Biochemist: What is the target, and where does the binder sit on it?

Structural biologist: It is NADH dehydrogenase subunit E from Roseobacteraceae, possibly just one domain of it. The binder is a nanobody, and its site is a mostly helical surface mixing polar, charged and hydrophobic side chains. All the structures and outcomes here are computed predictions, with nothing measured in an experiment.

Biochemist: The target sequence is: MKRLTSMTLGLSLSAATAWANPPLREVSEIDDQIFWGVLAYEISEQCDSINARTMKAVGDLWSLANQARSLGYSRDEIKTYIRSDEEKARMRKRGEAFLASKGVTYDAPETFCTFGHAEIERNSAIGAYLRAK

The starting nanobody is: EVQLVESGGGLVQAGGSLRLSCAASGFTVSTSFMGWYRQAPGKQRVVVASINERGMKLYANSVKGRFTISRDNAKNTVYLQMNSLKPEDTAVYYCARIRVINFFIKKSWGQGTQVTVSS

Structure prediction before any mutation:
């Protein structure tokens, strides 16, 4: 981004750049939506009584990518964000911290089931990607 | 024939609120990817808010927490609630229907409505 390049001098008026697109990882509407899907997938992998709604997750991802494109993000920016090992590692670390904060541990796999069923019951953002068997 | 008619613009003092409306005809808003754009004098037209076909909302950083996009499917209308307005929000605001066809993005525009925020 041209403004980001000029801001390498470190003292530009960043508030005056309200029209510049931020990196996708900083767009919480996008980053959080992907995160909920990642958590739902992990819950379905660790809990035999819960399925992930894979078709919904894929459809939502496509819609989100198209929305980002309409906002001026390039195909390369979107591809890099979705596929980079750095972004995947960030999401994994975020997911591990989030699950730990909810008392979900790999040492007790049933904690994934307890958490996942609670998310389904309250119709949370995560529960929207889950279905009880 | 696709038509988009914006209304609700005007002059407002800083800190005030406005609600823009976009009445649509020729297509169904509830299943459409819709956006609000603005163009300040001498600047390019840029997005401020969008709602896609699945109801996901996305905002420019400059308006997050102040602007809300919504739609009323019964009235086939899209809204932009604009709160805590600032002089830098002064622009012509446009409603757009966004269509993604394979690898292309096509936009259908309304005529725009002027918003002027005085200090």
């Amino acid at each position: 981004m041209k403004r980001l390049t000029s801001m390498t001098l470190g003292l530009s008026l960043s508030a005056a750049t309200a029209w510049a697109n931020p990196p996708l990882r900083e767009v919480s509407e996008i980053d959080d939506q992907i995160f909920w899907g990642v958590l739902a997938y992990e819950i379905s992998e660790q809990c035999d009584s819960i399925n992930a709604r894979t078709m919904k997750a894929v459809g939502d991802l496509w819609s989100l990518a198209n929305q980002a494109r309409s906002l001026g993000y390039s195909r390369d920016e979107i591809k890099t964000y979705i596929r980079s090992d750095e972004e995947k590692a960030r999401m994994r670390k975020r997911g591990e911290a989030f699950l730990a904060s909810k008392g979900v541990t790999y040492d007790a796999p049933e904690t994934f089931c307890t958490f996942g069923h609670a998310e389904i019951e309250r119709n949370s953002a995560i529960g929207a990607y889950l279905r009880a068997k | 024939e696709v038509q988009l008619v914006e209304s609700g613009g005007g002059l407002v003092q800083a800190g005030g609120s406005l609600r823009l409306s976009c009445a649509a005809s020729g297509f169904t808003v509830s299943t459409s990817f819709m956006g609000w754009y603005r163009q300040a004098p001498g600047k390019q037209r840029v997005v401020v808010a969008s709602i896609n076909e699945r109801g996901m909302k996305l905002y420019a950083n400059s308006v997050k927490g102040r602007f809300t996009i919504s739609r009323d499917n019964a009235k086939n209308t899209v809204y932009l609630q604009m709160n805590s307005l600032k002089p830098e929000d002064t622009a012509v605001y446009y409603c757009a229907r966004i269509r993604v066809i394979n690898f292309f993005i096509k936009k259908s525009w309304g005529q725009g409505t002027q918003v002027t925020v005085s200090s």

Numbering runs sequentially along each chain, without an antibody scheme. How does K57Q, in the nanobody's CDR2, fare?

Structural biologist: The calculation disfavors it, so the starting design remains the current lead. Binder K57 only grazes target E29 and Q67, yet the glutamine variant cannot be placed reliably. Losing a positive charge near E29 may matter, but such light contacts don't really explain the result.

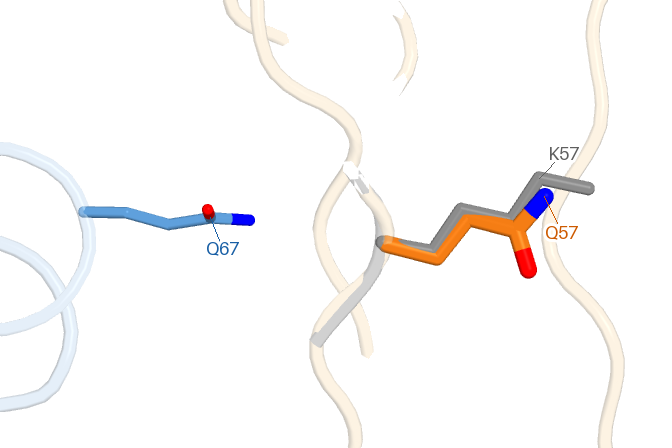
K57Q is laid onto the earlier design's pose near target Q67, with the old side chain in gray, the new one in orange and the target's residues in blue. The close-ups each come from a single predicted structure, whose polar contacts are dashed; the text counts only contacts that most of the models share.

Biochemist: What about I105V, in CDR3?

Structural biologist: That is also disfavored, and isoleucine stays. In the current lead it rests against target R69, whereas the valine variant has no dependable pose. Valine is one carbon smaller and may reach the arginine less well, though that is only an inference.

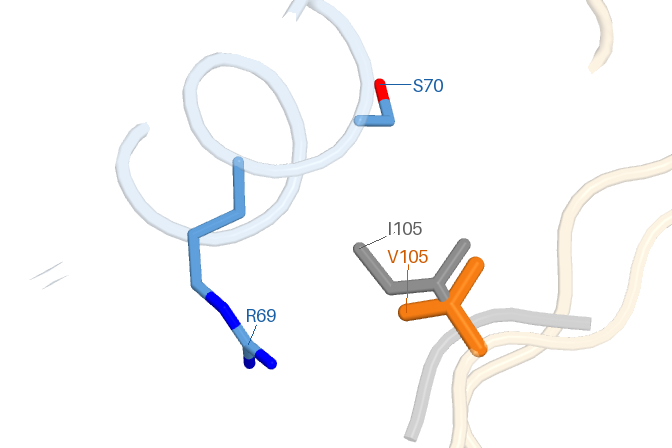
I105V is overlaid on the earlier design's pose beside target R69 and S70.

Biochemist: And R54H, in CDR2?

Structural biologist: The calculation prefers the current lead. Binder R54 lies along target G59, D60 and S63, forming a salt bridge with D60 and hydrogen bonds to S63 and the G59 backbone. With histidine, the binder's placement is uncertain. Shorter and mostly uncharged, histidine probably cannot reproduce that network.

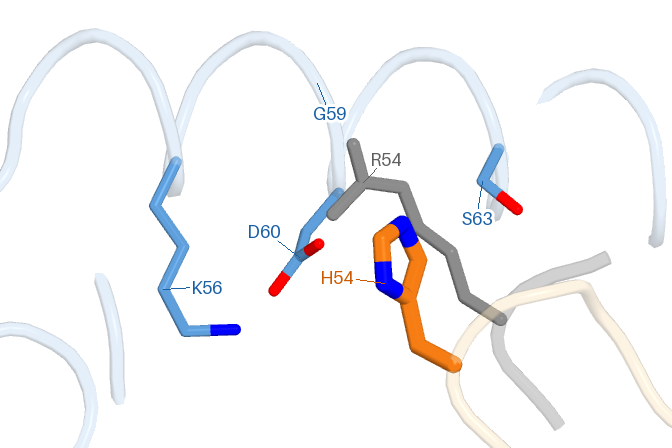
R54H is shown with target K56, G59, D60 and S63.

Biochemist: What happens with F103D, in CDR3?

Structural biologist: It is favored and becomes the current lead. The phenylalanine leaned on target R75, and aspartate makes a salt bridge there instead, keeping the backbone hydrogen bond to target R69. Elsewhere, binder N102 gains a backbone hydrogen bond to R69, while binder N61 loses touch with target P22. An acid plausibly suits this arginine-rich patch better than an aromatic ring does.

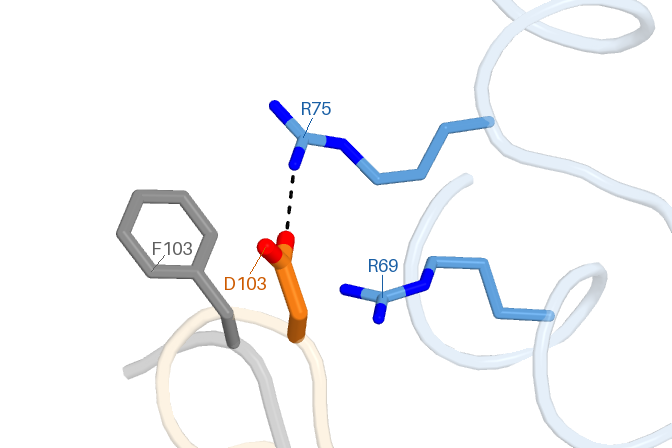
F103D is shown next to target R69 and R75.

Biochemist: With D103 in place, how does M56F in CDR2 do?

Structural biologist: The calculation favors it, and it is carried forward. Both side chains nestle against target Q33, D60 and L64, and the backbone hydrogen bond to target Q67 persists. Since the partners are unchanged, they don't account for the gain. A larger, more rigid ring may simply fill the space better than flexible methionine.

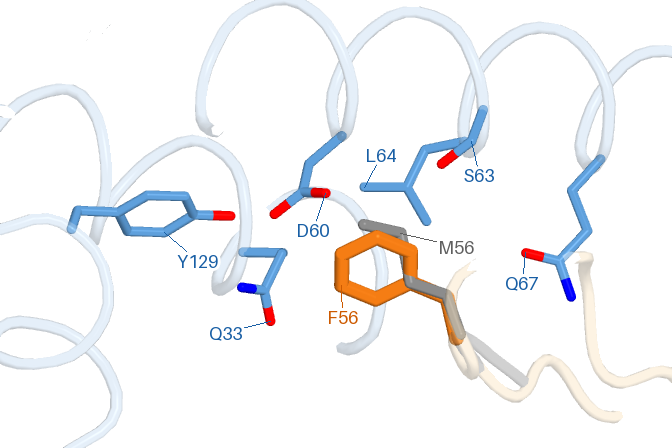
M56F appears among target Q33, D60, S63, L64, Q67 and Y129.

Biochemist: What does S50Q+N52Y, both in CDR2, give?

Structural biologist: A strongly disfavored variant, so neither mutation is kept. In the current lead, binder S50 hydrogen-bonds to target Q67, and binder N52 bonds to Q67 and to both the backbone and side chain of target S63. The variant has no trustworthy pose. Bulkier residues probably crowd this close polar network, but the two mutations' effects cannot be separated.

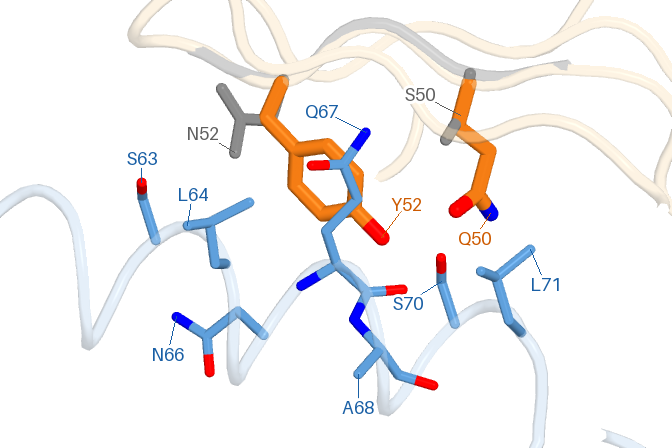
S50Q+N52Y is laid onto the earlier design's pose, with target residues including S63, N66, Q67 and S70.

Biochemist: How about L58I, further along CDR2?

Structural biologist: This one is favored and joins the current lead. Isoleucine touches the same target residues as leucine: E29, I30, Q67 and L71. Next door, binder Y59 gains a backbone hydrogen bond to E29. Branching closer to the main chain may steady the strand in a shape that allows this bond.

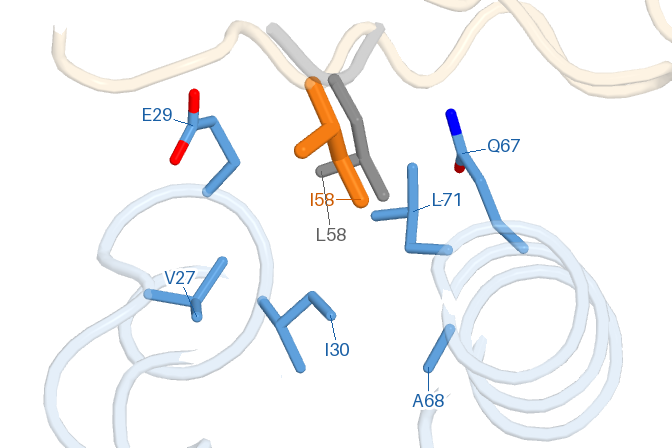
L58I is shown with target V27, E29, I30, Q67, A68 and L71.

Biochemist: Turning to CDR1, what does F33T do?

Structural biologist: It is heavily disfavored, and the current lead is unchanged. The binder's ring lies against target Q67 and S70, while threonine keeps only S70. The pose shifts, and binder V100 picks up contact with target R69. In this sequence, the new arrangement apparently fails to make up for what the ring supplied.

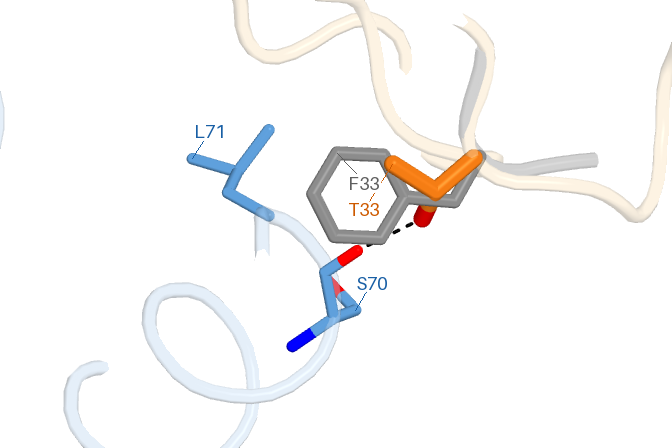
F33T is shown near target S70 and L71, with the old binder laid onto the new pose.

Biochemist: And R54N, in CDR2?

Structural biologist: The calculation disfavors it by a wide margin, so arginine stays. Asparagine makes a hydrogen bond to target S63, but gives up the salt bridge with target D60, the bond to the backbone of target G59 and the packing along that helix. Together with the histidine variant, this suggests the position needs length and positive charge.

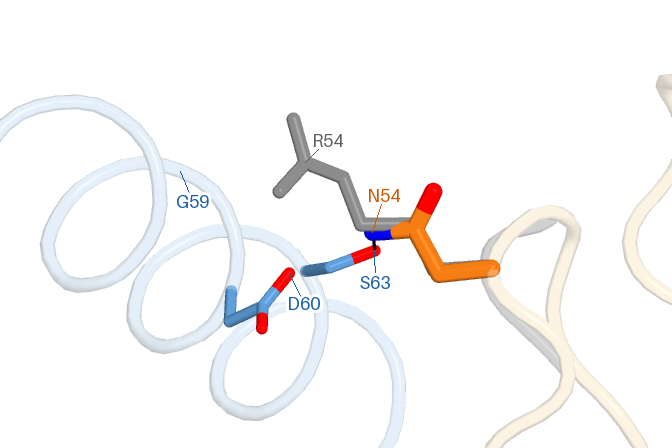
R54N is shown by target G59, D60 and S63, with the old binder superposed on the new pose.

Biochemist: What comes of V100W, in CDR3?

Structural biologist: It is essentially a tie, and valine is retained. Valine contacts target N66, and tryptophan extends to target R69 as well. There seems to be room for a large side chain, but the added contact brings no predicted advantage.

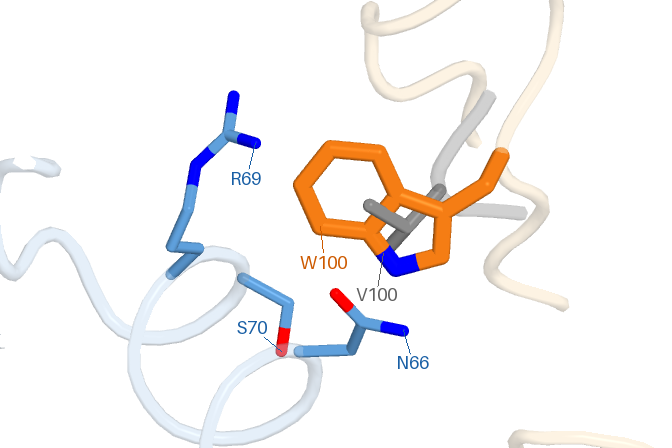
V100W appears beside target N66, R69 and S70.

Biochemist: How does F33H+N52H, spanning CDR1 and CDR2, compare?

Structural biologist: It is strongly disfavored and is dropped. In the current lead, binder F33 covers target Q67 and S70, and binder N52 hydrogen-bonds to target S63 and Q67. With the histidines, no reliable arrangement emerges. A ring at position 52 may fit those bonds poorly, though either mutation could be responsible.

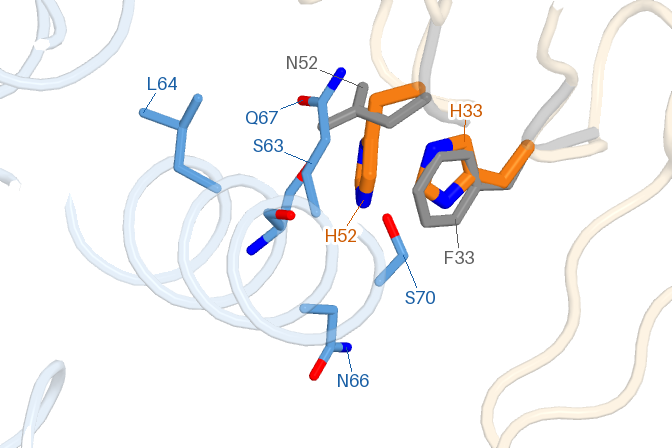
F33H+N52H is overlaid on the earlier design's pose with target S63, L64, N66, Q67 and S70.

Biochemist: What about D103E, in CDR3?

Structural biologist: The calculation favors glutamate, making this the current lead. The backbone hydrogen bond to target R69 remains, but aspartate's salt bridge with target R75 is no longer seen, so the contacts don't explain the improvement. The longer side chain does preserve the negative charge near those arginines.

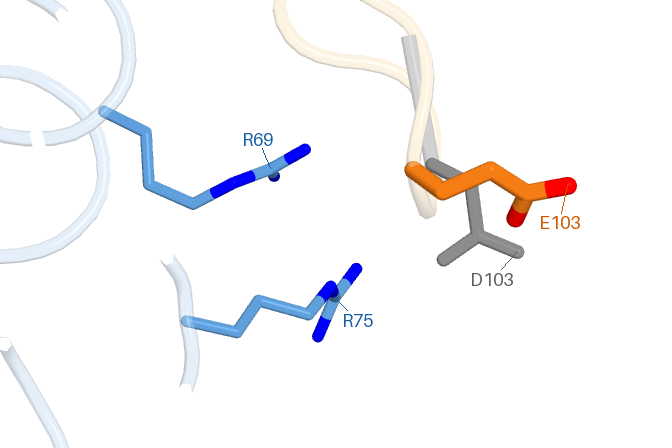
D103E is shown with target R69 and R75.

Biochemist: And F33T+F104N, in CDR1 and CDR3?

Structural biologist: The pair is favored, and both mutations are carried forward. Binder T33 only skims target Q67 and S70, where the ring sat snugly. Binder F104 hardly reached target R69, and N104 has no consistent partner. Elsewhere, binder E53 gains a hydrogen bond to target S63, and binder I98 and V100 settle against target S70 and R69, respectively. Binder E103 loses its backbone bond to R69.

F33T alone was heavily disfavored earlier, so its effect seems to depend on context. A rearranged CDR3 may compensate for the missing ring. But position 103 has also changed since then, and F104N never appears alone, so no single mutation earns the credit.

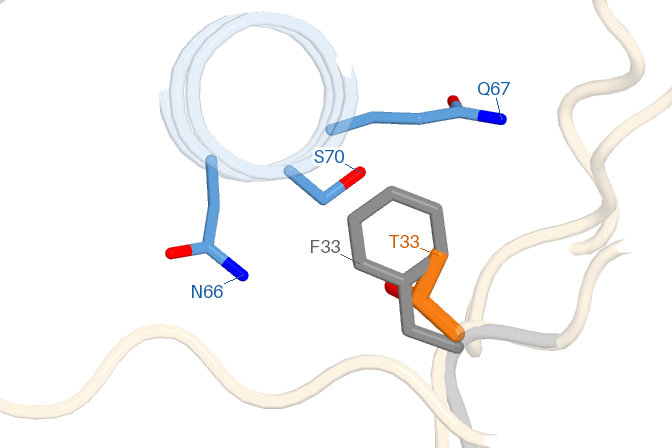
F33T is shown near target N66, Q67 and S70, with the old binder laid onto the new pose.

Biochemist: What does N52F do in CDR2?

Structural biologist: It is sharply disfavored, and asparagine stays. Phenylalanine's side chain cannot make asparagine's hydrogen bonds to target S63 and Q67, and the variant cannot be positioned with confidence. This time position 52 is isolated, and the result agrees with the paired tyrosine and histidine variants: the spot appears to need a small polar residue.

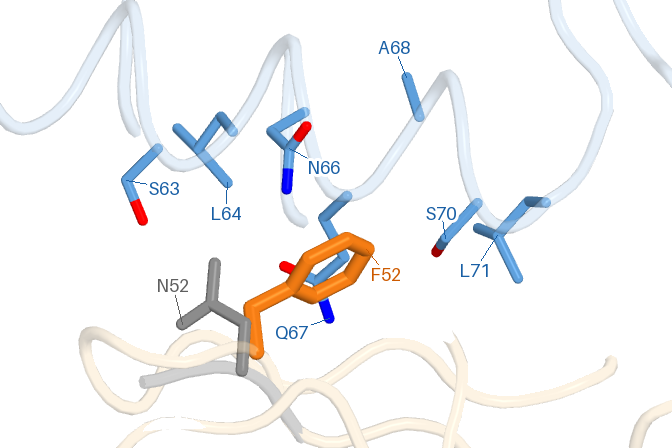
N52F is laid onto the earlier design's pose among target residues including S63, L64, N66 and Q67.

Biochemist: How does I105P, in CDR3, turn out?

Structural biologist: The calculation is indifferent, so the current lead stands. By now binder I105 only brushes target R69, S70 and G72, while proline sits against S70. Since proline is tolerated here, the earlier valine result is unlikely to reflect a general need for a larger side chain.

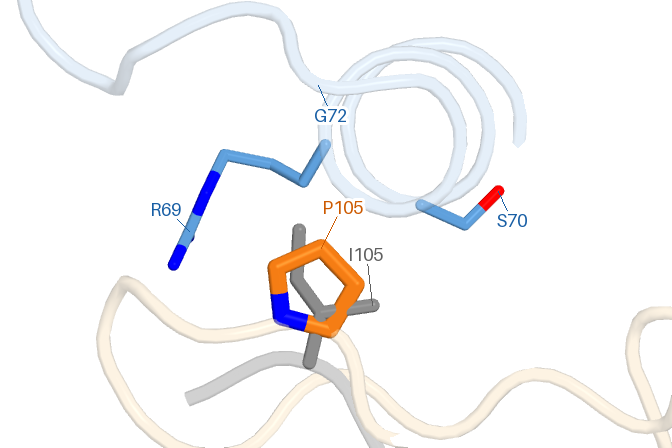
I105P appears with target R69, S70 and G72.

Biochemist: Which design comes out best overall?

Structural biologist: The one carrying F33T+M56F+L58I+F103E+F104N relative to the start. The calculation favors it greatly over the starting nanobody, and its interface is predicted with confidence.

Its sequence is: EVQLVESGGGLVQAGGSLRLSCAASGFTVSTSTMGWYRQAPGKQRVVVASINERGFKIYANSVKGRFTISRDNAKNTVYLQMNSLKPEDTAVYYCARIRVINENIKKSWGQGTQVTVSS

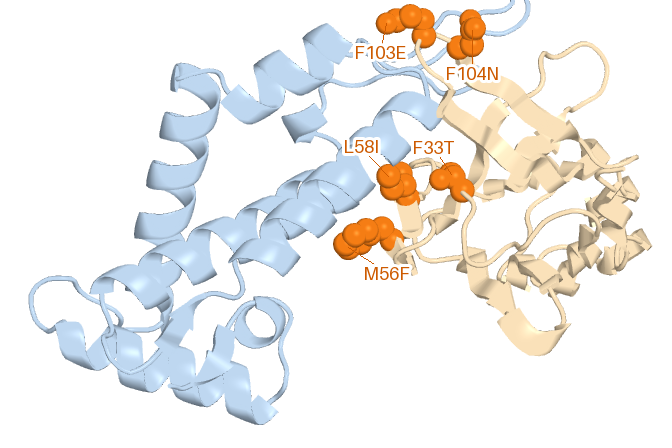
The whole final complex shows the target in pale blue and the binder in pale orange, with side chains that differ from the start as orange spheres.

Biochemist: So what does this target want from a binder?

Structural biologist: The predictions favor a CDR2 fitted closely to the target helix that runs through G59 to L71. Small polar residues at binder positions 50 and 52 hydrogen-bond to target Q67, with binder N52 and E53 engaging target S63. A long, positive arginine at 54 reaches target D60. Beside them, the preference is hydrophobic: phenylalanine at 56 against target Q33 and L64, and isoleucine at 58 against target I30 and L71. The backbone of binder Y59 and the charge of binder K64 hold target E29.

In CDR3, the predictions favor an acid at 103, preferably glutamate, which does form a salt bridge with target R75 in the final model. Binder I98 and V100 supply packing around target N66, R69 and S70, and binder N102 adds backbone hydrogen bonds to R69 and R75. Threonine at binder position 33 is favored only in the company of E103 and N104.

They argue against rings at binder position 52, shorter neutral residues at 54 and, at least in the starting sequence, glutamine at 57 or valine at 105. Extra bulk at 100 is tolerated, but is not expected to strengthen binding.